Scientist: The target is ribonuclease VapC from Micrococcales, with this sequence: MTGTVVLDASAALALLIDPGPAGEQVAARLDGATVVAPDLLPYEVTNVLRRHRNAGRLSETEARLALDGLHALSIDLWPHAVLADRVWALGGNLSCYDAAYVALAERLGAVLLTADARIAGAPGVTCPVEVVELDR

The starting minibinder is: MTRLEQLERQIRLTKRYIALALNRYGQILRVAKEEGASREEADQSTARTREVIRELFERLEELKDEYYEELEREA

Structure prediction before any mutation:
């Protein structure tokens, strides 16, 4: 809680590919924090970067640079096994992907940083949630 | 988006990654000091981050070179 932030894919993408205010907001929030995530995070980010490249929203070079940026963060990645029971319990209200981030934040007493405001209102969520305002 | 705008975007993002990696490097060193780590242990703990920082600075210089080359073409 006192300096640990769980970073979800939406906030990670803002950090990695948005040079504007949303990305700056995430960068400032992570300054001085211990950054953690479920080990699912790199695959979610990679898949979204692949979609952006395929849609022409990022060049191959830009997508590769963003992957390098992700690796530069050296995020502490947590395995599914330690989260599995709580992820299952949350499954009535959240996808298992969203539940993984919530479960980690609850376990560590950490803040979940996300660009998806719907997580903040989901029933059963007991961690604090900070919502990044995306650029218009 | 023009080529110059693409390069400006990439330069800005690369500078951000460098700042984050430098902050991470300092964090690892502070923890190592607090735990009484040997020089060898601190070197091992920071090795990946030091390599990432080096690579990012090299990438930044490549992007700056491309930017000024592109700027010359438009002059």

Colleague: All structures and outcomes here are model predictions, not measurements.

Scientist: The first change to the binder is R12Y, at an arginine resting against target P19. What happens?

Colleague: It is predicted to be tolerated, with no real gain, so the starting design remains the baseline. Tyrosine keeps the contact and adds a hydrogen bond to target E24, which apparently counts for little.

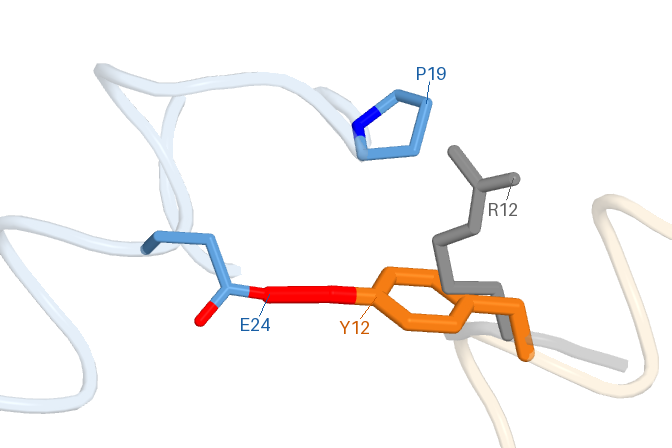
R12Y is shown near target P19 and E24, with the old side chain gray, the new one orange and target residues blue. Each close-up shows one of several predicted models, with close polar atoms joined by dashes; the discussion ignores those that don't recur across predictions.

Scientist: Binder Y17 touches target L16, L65 and G69 and hydrogen-bonds to the L16 backbone. What about Y17F?

Colleague: That is predicted to strengthen binding and becomes the baseline. The ring keeps its neighbors without the hydrogen bond. Binder L13 gains target L65, while binder R9 loses its salt bridge to target E62. This largely nonpolar patch may not repay the cost of stripping water from a hydroxyl.

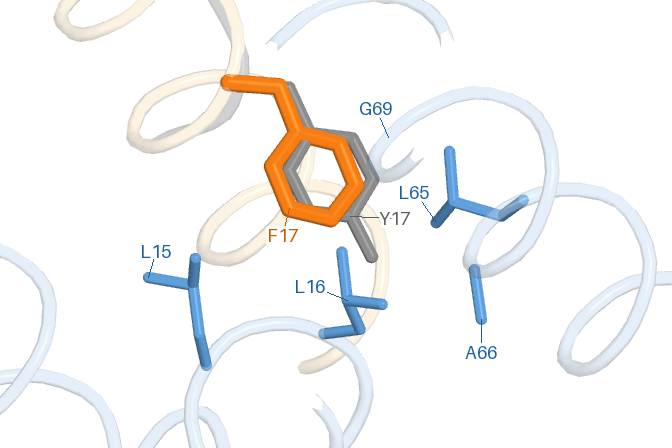
Y17F is shown with target L16, L65 and G69.

Scientist: And L13A? That leucine lies against target I17, P19 and L65.

Colleague: It scores far below the baseline. The model cannot place the binder reliably, perhaps because alanine is too small to fill the space between those residues.

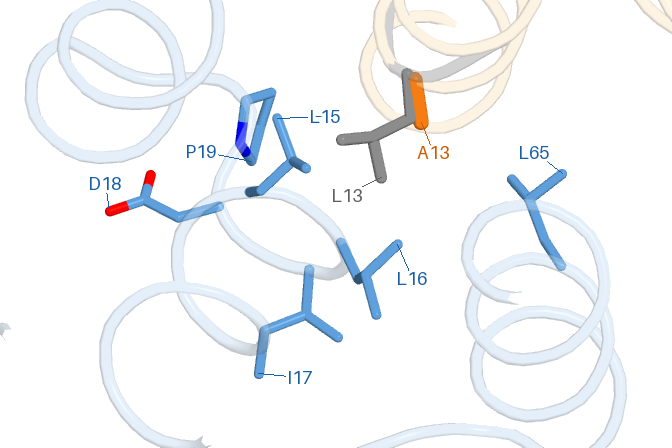
L13A is overlaid on the earlier design's pose, near target I17, P19 and L65.

Scientist: How does L13V fare at the same spot?

Colleague: It is also much less likely to bind, by the model, and again no dependable arrangement emerges. Valine is nonpolar but probably lacks leucine's reach.

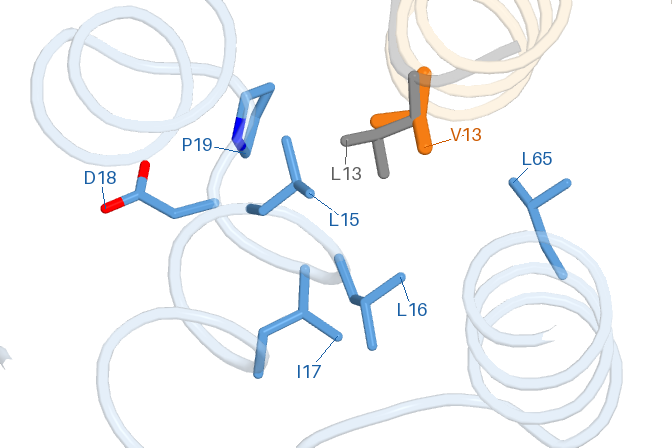
L13V is shown with target I17, P19 and L65.

Scientist: Next is R12I. In this baseline, the arginine touches target P19, hydrogen-bonds to its backbone and forms a salt bridge with target E24.

Colleague: The change is predicted to be advantageous and is kept. Isoleucine retains only the packing against P19, and binder R16 and N23 lose hydrogen bonds to target P19 and D31, respectively. A compact nonpolar group may suit the proline ring better than a long or aromatic one.

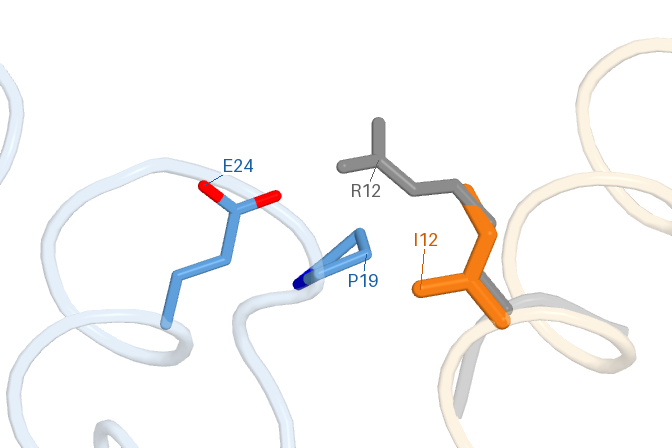
R12I appears beside target P19 and E24.

Scientist: What of T14G/E55R? Binder T14 only grazes target L65, and E55, on the binder's second helix, has no steady partner.

Colleague: The pair scores above the baseline and is carried forward. G14 still just brushes target L65, while R55 forms a salt bridge with target D68. Replacing a negative charge with a positive one near that aspartate plausibly helps, though neither change is tested alone.

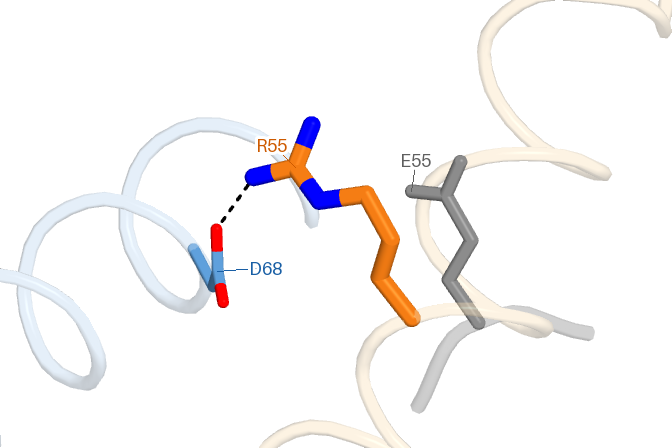
E55R is shown with target D68.

Scientist: Then L13I/L20V. Binder L13 now contacts target I17 and P19, and binder L20 meets target L15 and L73.

Colleague: Together they are predicted to weaken binding greatly. I13 keeps those neighbors and adds target D18 and L65, while V20 trades its partners for target A72. Both side chains branch close to the backbone, which may suit the helix and interface poorly, but their effects cannot be separated.

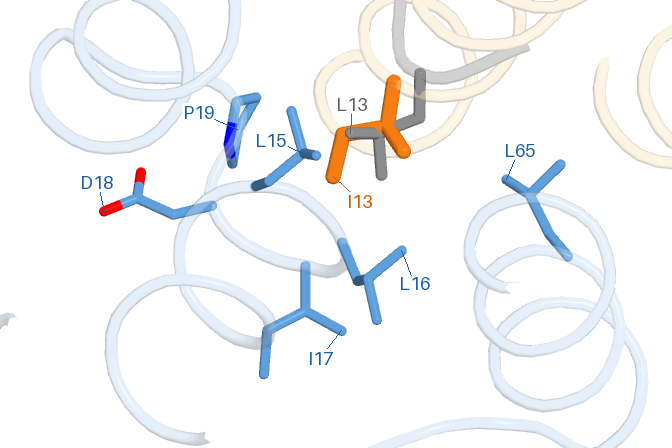
L13I is drawn among target I17, D18, P19 and L65.

Scientist: How about F17Y/R55K/R59Q? Binder F17 sits against target L16, L65 and G69, R55 pairs with target D68, and R59 skims target L65.

Colleague: That variant is inferior by the score. Y17 regains its backbone hydrogen bond, and Q59 hydrogen-bonds to target D68. K55 keeps the salt bridge but lies near the positive target R64. Repulsion there, or the returning hydroxyl, could contribute.

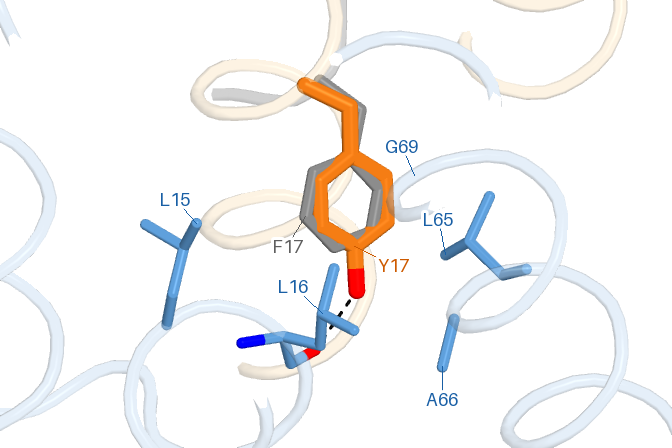
F17Y is shown with target L16, L65, A66 and G69.

Scientist: This round is L13I/Q27K/V52E. Besides the leucine at target I17 and P19, it alters binder Q27, which brushes target S74, and V52, which contacts target H71 and A72.

Colleague: It is predicted to be very damaging. I13 adds target L65, K27 grazes target G32, and E52 keeps valine's neighbors, so these contacts explain little. Isoleucine's shape and a new negative charge near target D68 are both suspects.

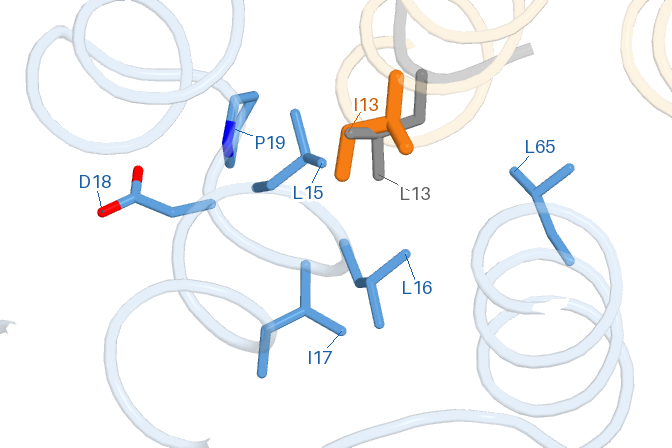
L13I appears with target I17, P19 and L65.

Scientist: What about Q10R/L13V, changing that leucine and the glutamine lying against target E62 and L65?

Colleague: It scores far below the baseline. R10 touches target E62 and hydrogen-bonds to the backbone of target I17, but V13 reaches only target P19. Given the earlier L13V round, valine is the likelier cause.

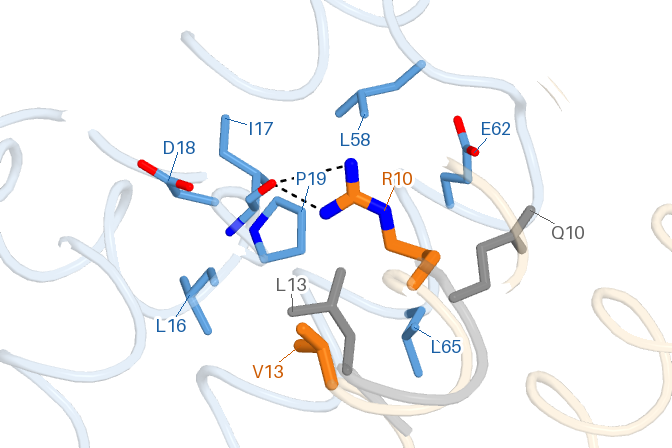
Q10R/L13V is shown with target I17, P19, E62 and L65.

Scientist: And L13R alone, at the same contact with target I17 and P19?

Colleague: Binding is predicted to weaken sharply. Arginine hydrogen-bonds to the target backbone at I17 and D18, but neither it nor binder I12 touches target P19 any longer. Polar bonds seem a poor substitute for leucine's nonpolar fit.

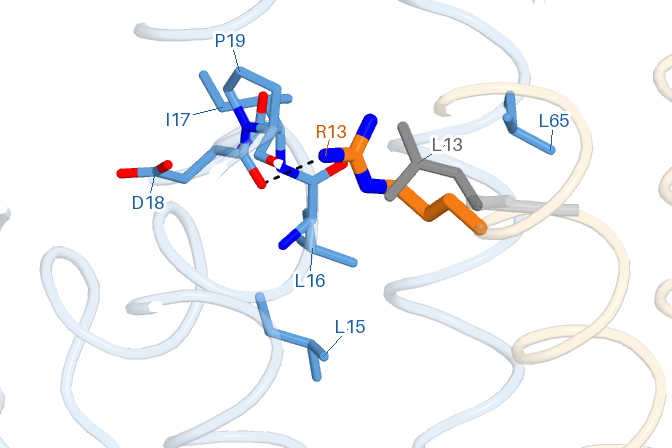
L13R is drawn near target L16, I17, D18 and P19.

Scientist: Binder R24 touches target L73 and S74 and hydrogen-bonds to the target backbone at H71 and L73. What does R24Y do?

Colleague: By the model, it makes the design less likely to bind. Tyrosine contacts and hydrogen-bonds to target S74 but loses the backbone bonds, which flexible arginine is probably better shaped to make.

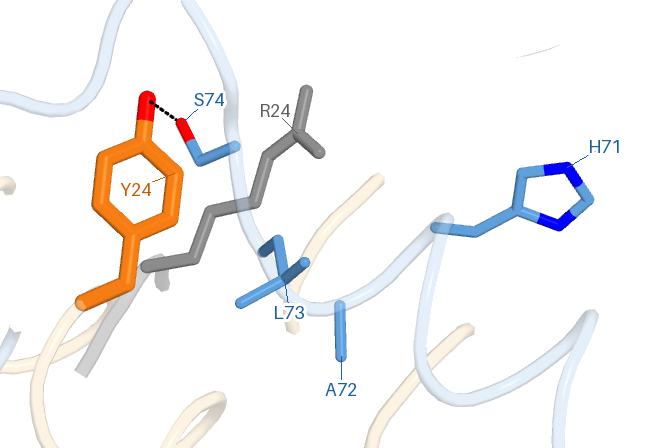
R24Y is shown with target H71, L73 and S74.

Scientist: What about F17Y by itself, where the ring meets target L16, L65 and G69?

Colleague: It scores below the baseline, despite hydrogen-bonding to the backbone of target L16 and adding a contact with target A66. Binder R24 also loses its bond to target L73. This isolates the hydroxyl and supports the idea that the patch prefers a nonpolar ring.

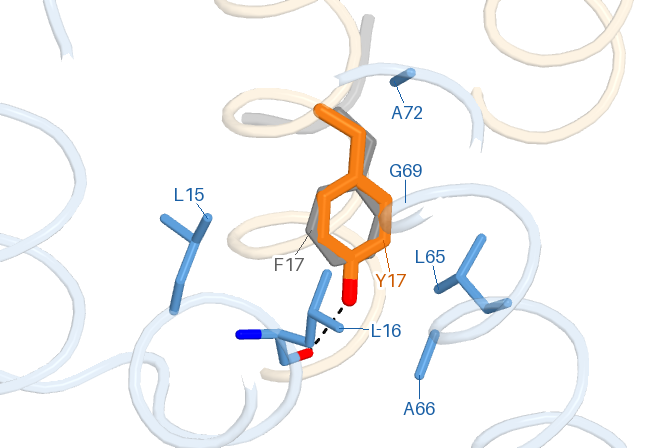
F17Y appears among target L16, L65, A66 and G69.

Scientist: How does L13R/F17Y/R59Q fare? The leucine contacts target I17 and P19, the ring occupies that same patch, and the arginine skims target L65.

Colleague: It is far inferior by the score. The new residues hydrogen-bond to the target's I17 backbone, L16 backbone and D68, respectively, yet binder positions 12 and 13 both lose target P19. As with L13R alone, lost packing probably outweighs the added bonds.

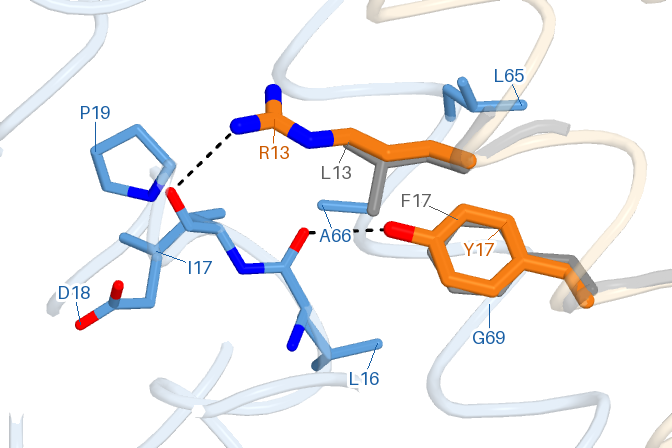
F17Y and L13R are shown with target L16, I17, P19 and L65.

Scientist: Next comes I12W/Q27H. Binder I12 rests on target P19, while Q27 hardly reaches target S74.

Colleague: The pair is predicted to be severely damaging. W12 touches target P19 and E24, and H27 grazes target G32. The contacts don't explain the drop; tryptophan's bulk is a possibility, but neither change is isolated.

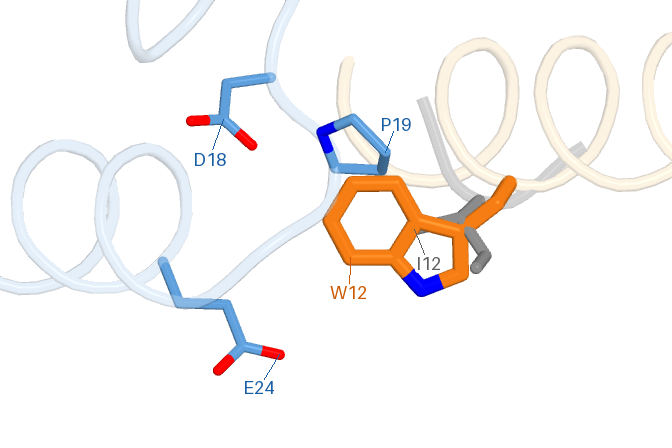
I12W is drawn beside target D18, P19 and E24.

Scientist: And Q27K/S45A/V52L? Binder Q27 brushes target S74, S45 has no stable contact, and V52 meets target H71 and A72.

Colleague: This is superior by the score and becomes the baseline. L52 keeps those neighbors and extends to target D68, while binder L20 and R24 gain target A72. K27 and A45 make little or no contact, so fuller packing by leucine is a plausible reason, though any of the three could contribute.

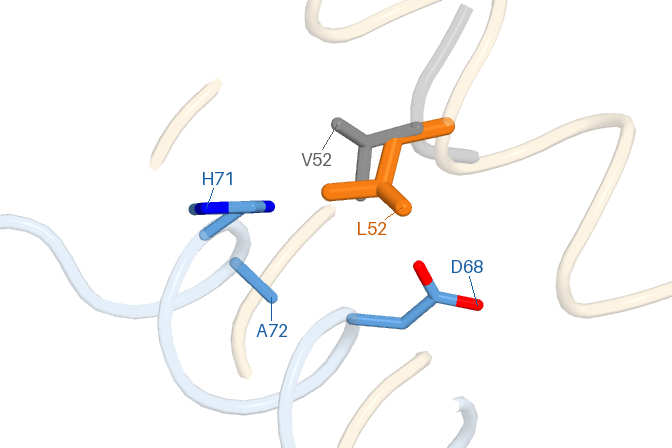
V52L is shown with target D68, H71 and A72.

Scientist: What does L52K do at that contact with target D68, H71 and A72?

Colleague: It is predicted to weaken binding. Lysine only skims target D68 and H71, binder L20 and R24 lose target A72, and binder R55 loses its salt bridge. The position seems to need nonpolar packing, even beside an aspartate.

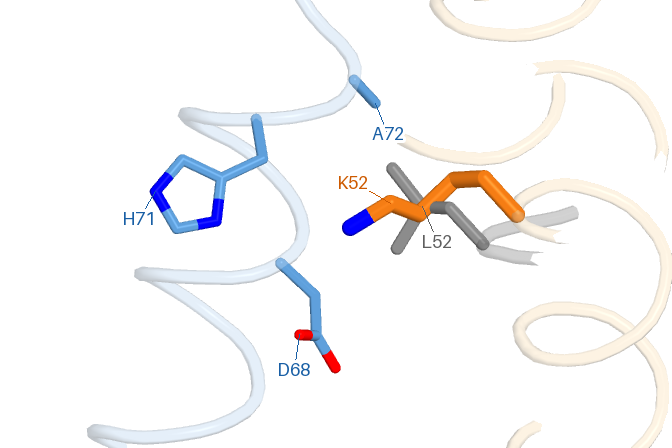
L52K appears near target D68, H71 and A72.

Scientist: Which design is best overall?

Colleague: The one carrying R12I/T14G/Y17F/Q27K/S45A/V52L/E55R. It scores far above the start, and its interface is predicted with confidence. Its sequence is: MTRLEQLERQIILGKRFIALALNRYGKILRVAKEEGASREEADQATARTRELIRRLFERLEELKDEYYEELEREA

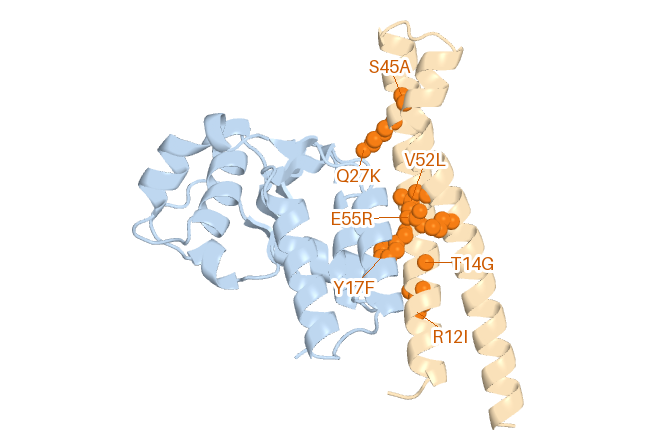
The final complex shows the target in pale blue and the binder in pale orange, with side chains that differ from the start as orange spheres.

Scientist: So what does this target want from a binder?

Colleague: The predictions favor a closely fitting nonpolar face on the binder's first helix. That means leucine at 13 against target I17 and P19, isoleucine at 12 beside that proline, and phenylalanine at 17 against target L16, L65, A66 and G69. Binder L20 and, from the second helix, L52 extend the packing around target A72.

Arginines supply the surrounding polar contacts. Binder R16 bonds to the target backbone at L15, D18 and P19, although no round varies it. Binder R24 bonds to the backbone of target L73, and binder R55 and R59 pair with target D68.

The predictions argue most strongly against replacing binder L13, since every variant that does so scores far below its baseline. They also disfavor tyrosine at 17 or 24 and lysine at 52. Tryptophan at 12, valine at 20 and glutamate at 52 are suspect, though seen only alongside other changes. At the center of this interface, the model appears to value nonpolar fit over extra hydrogen bonds.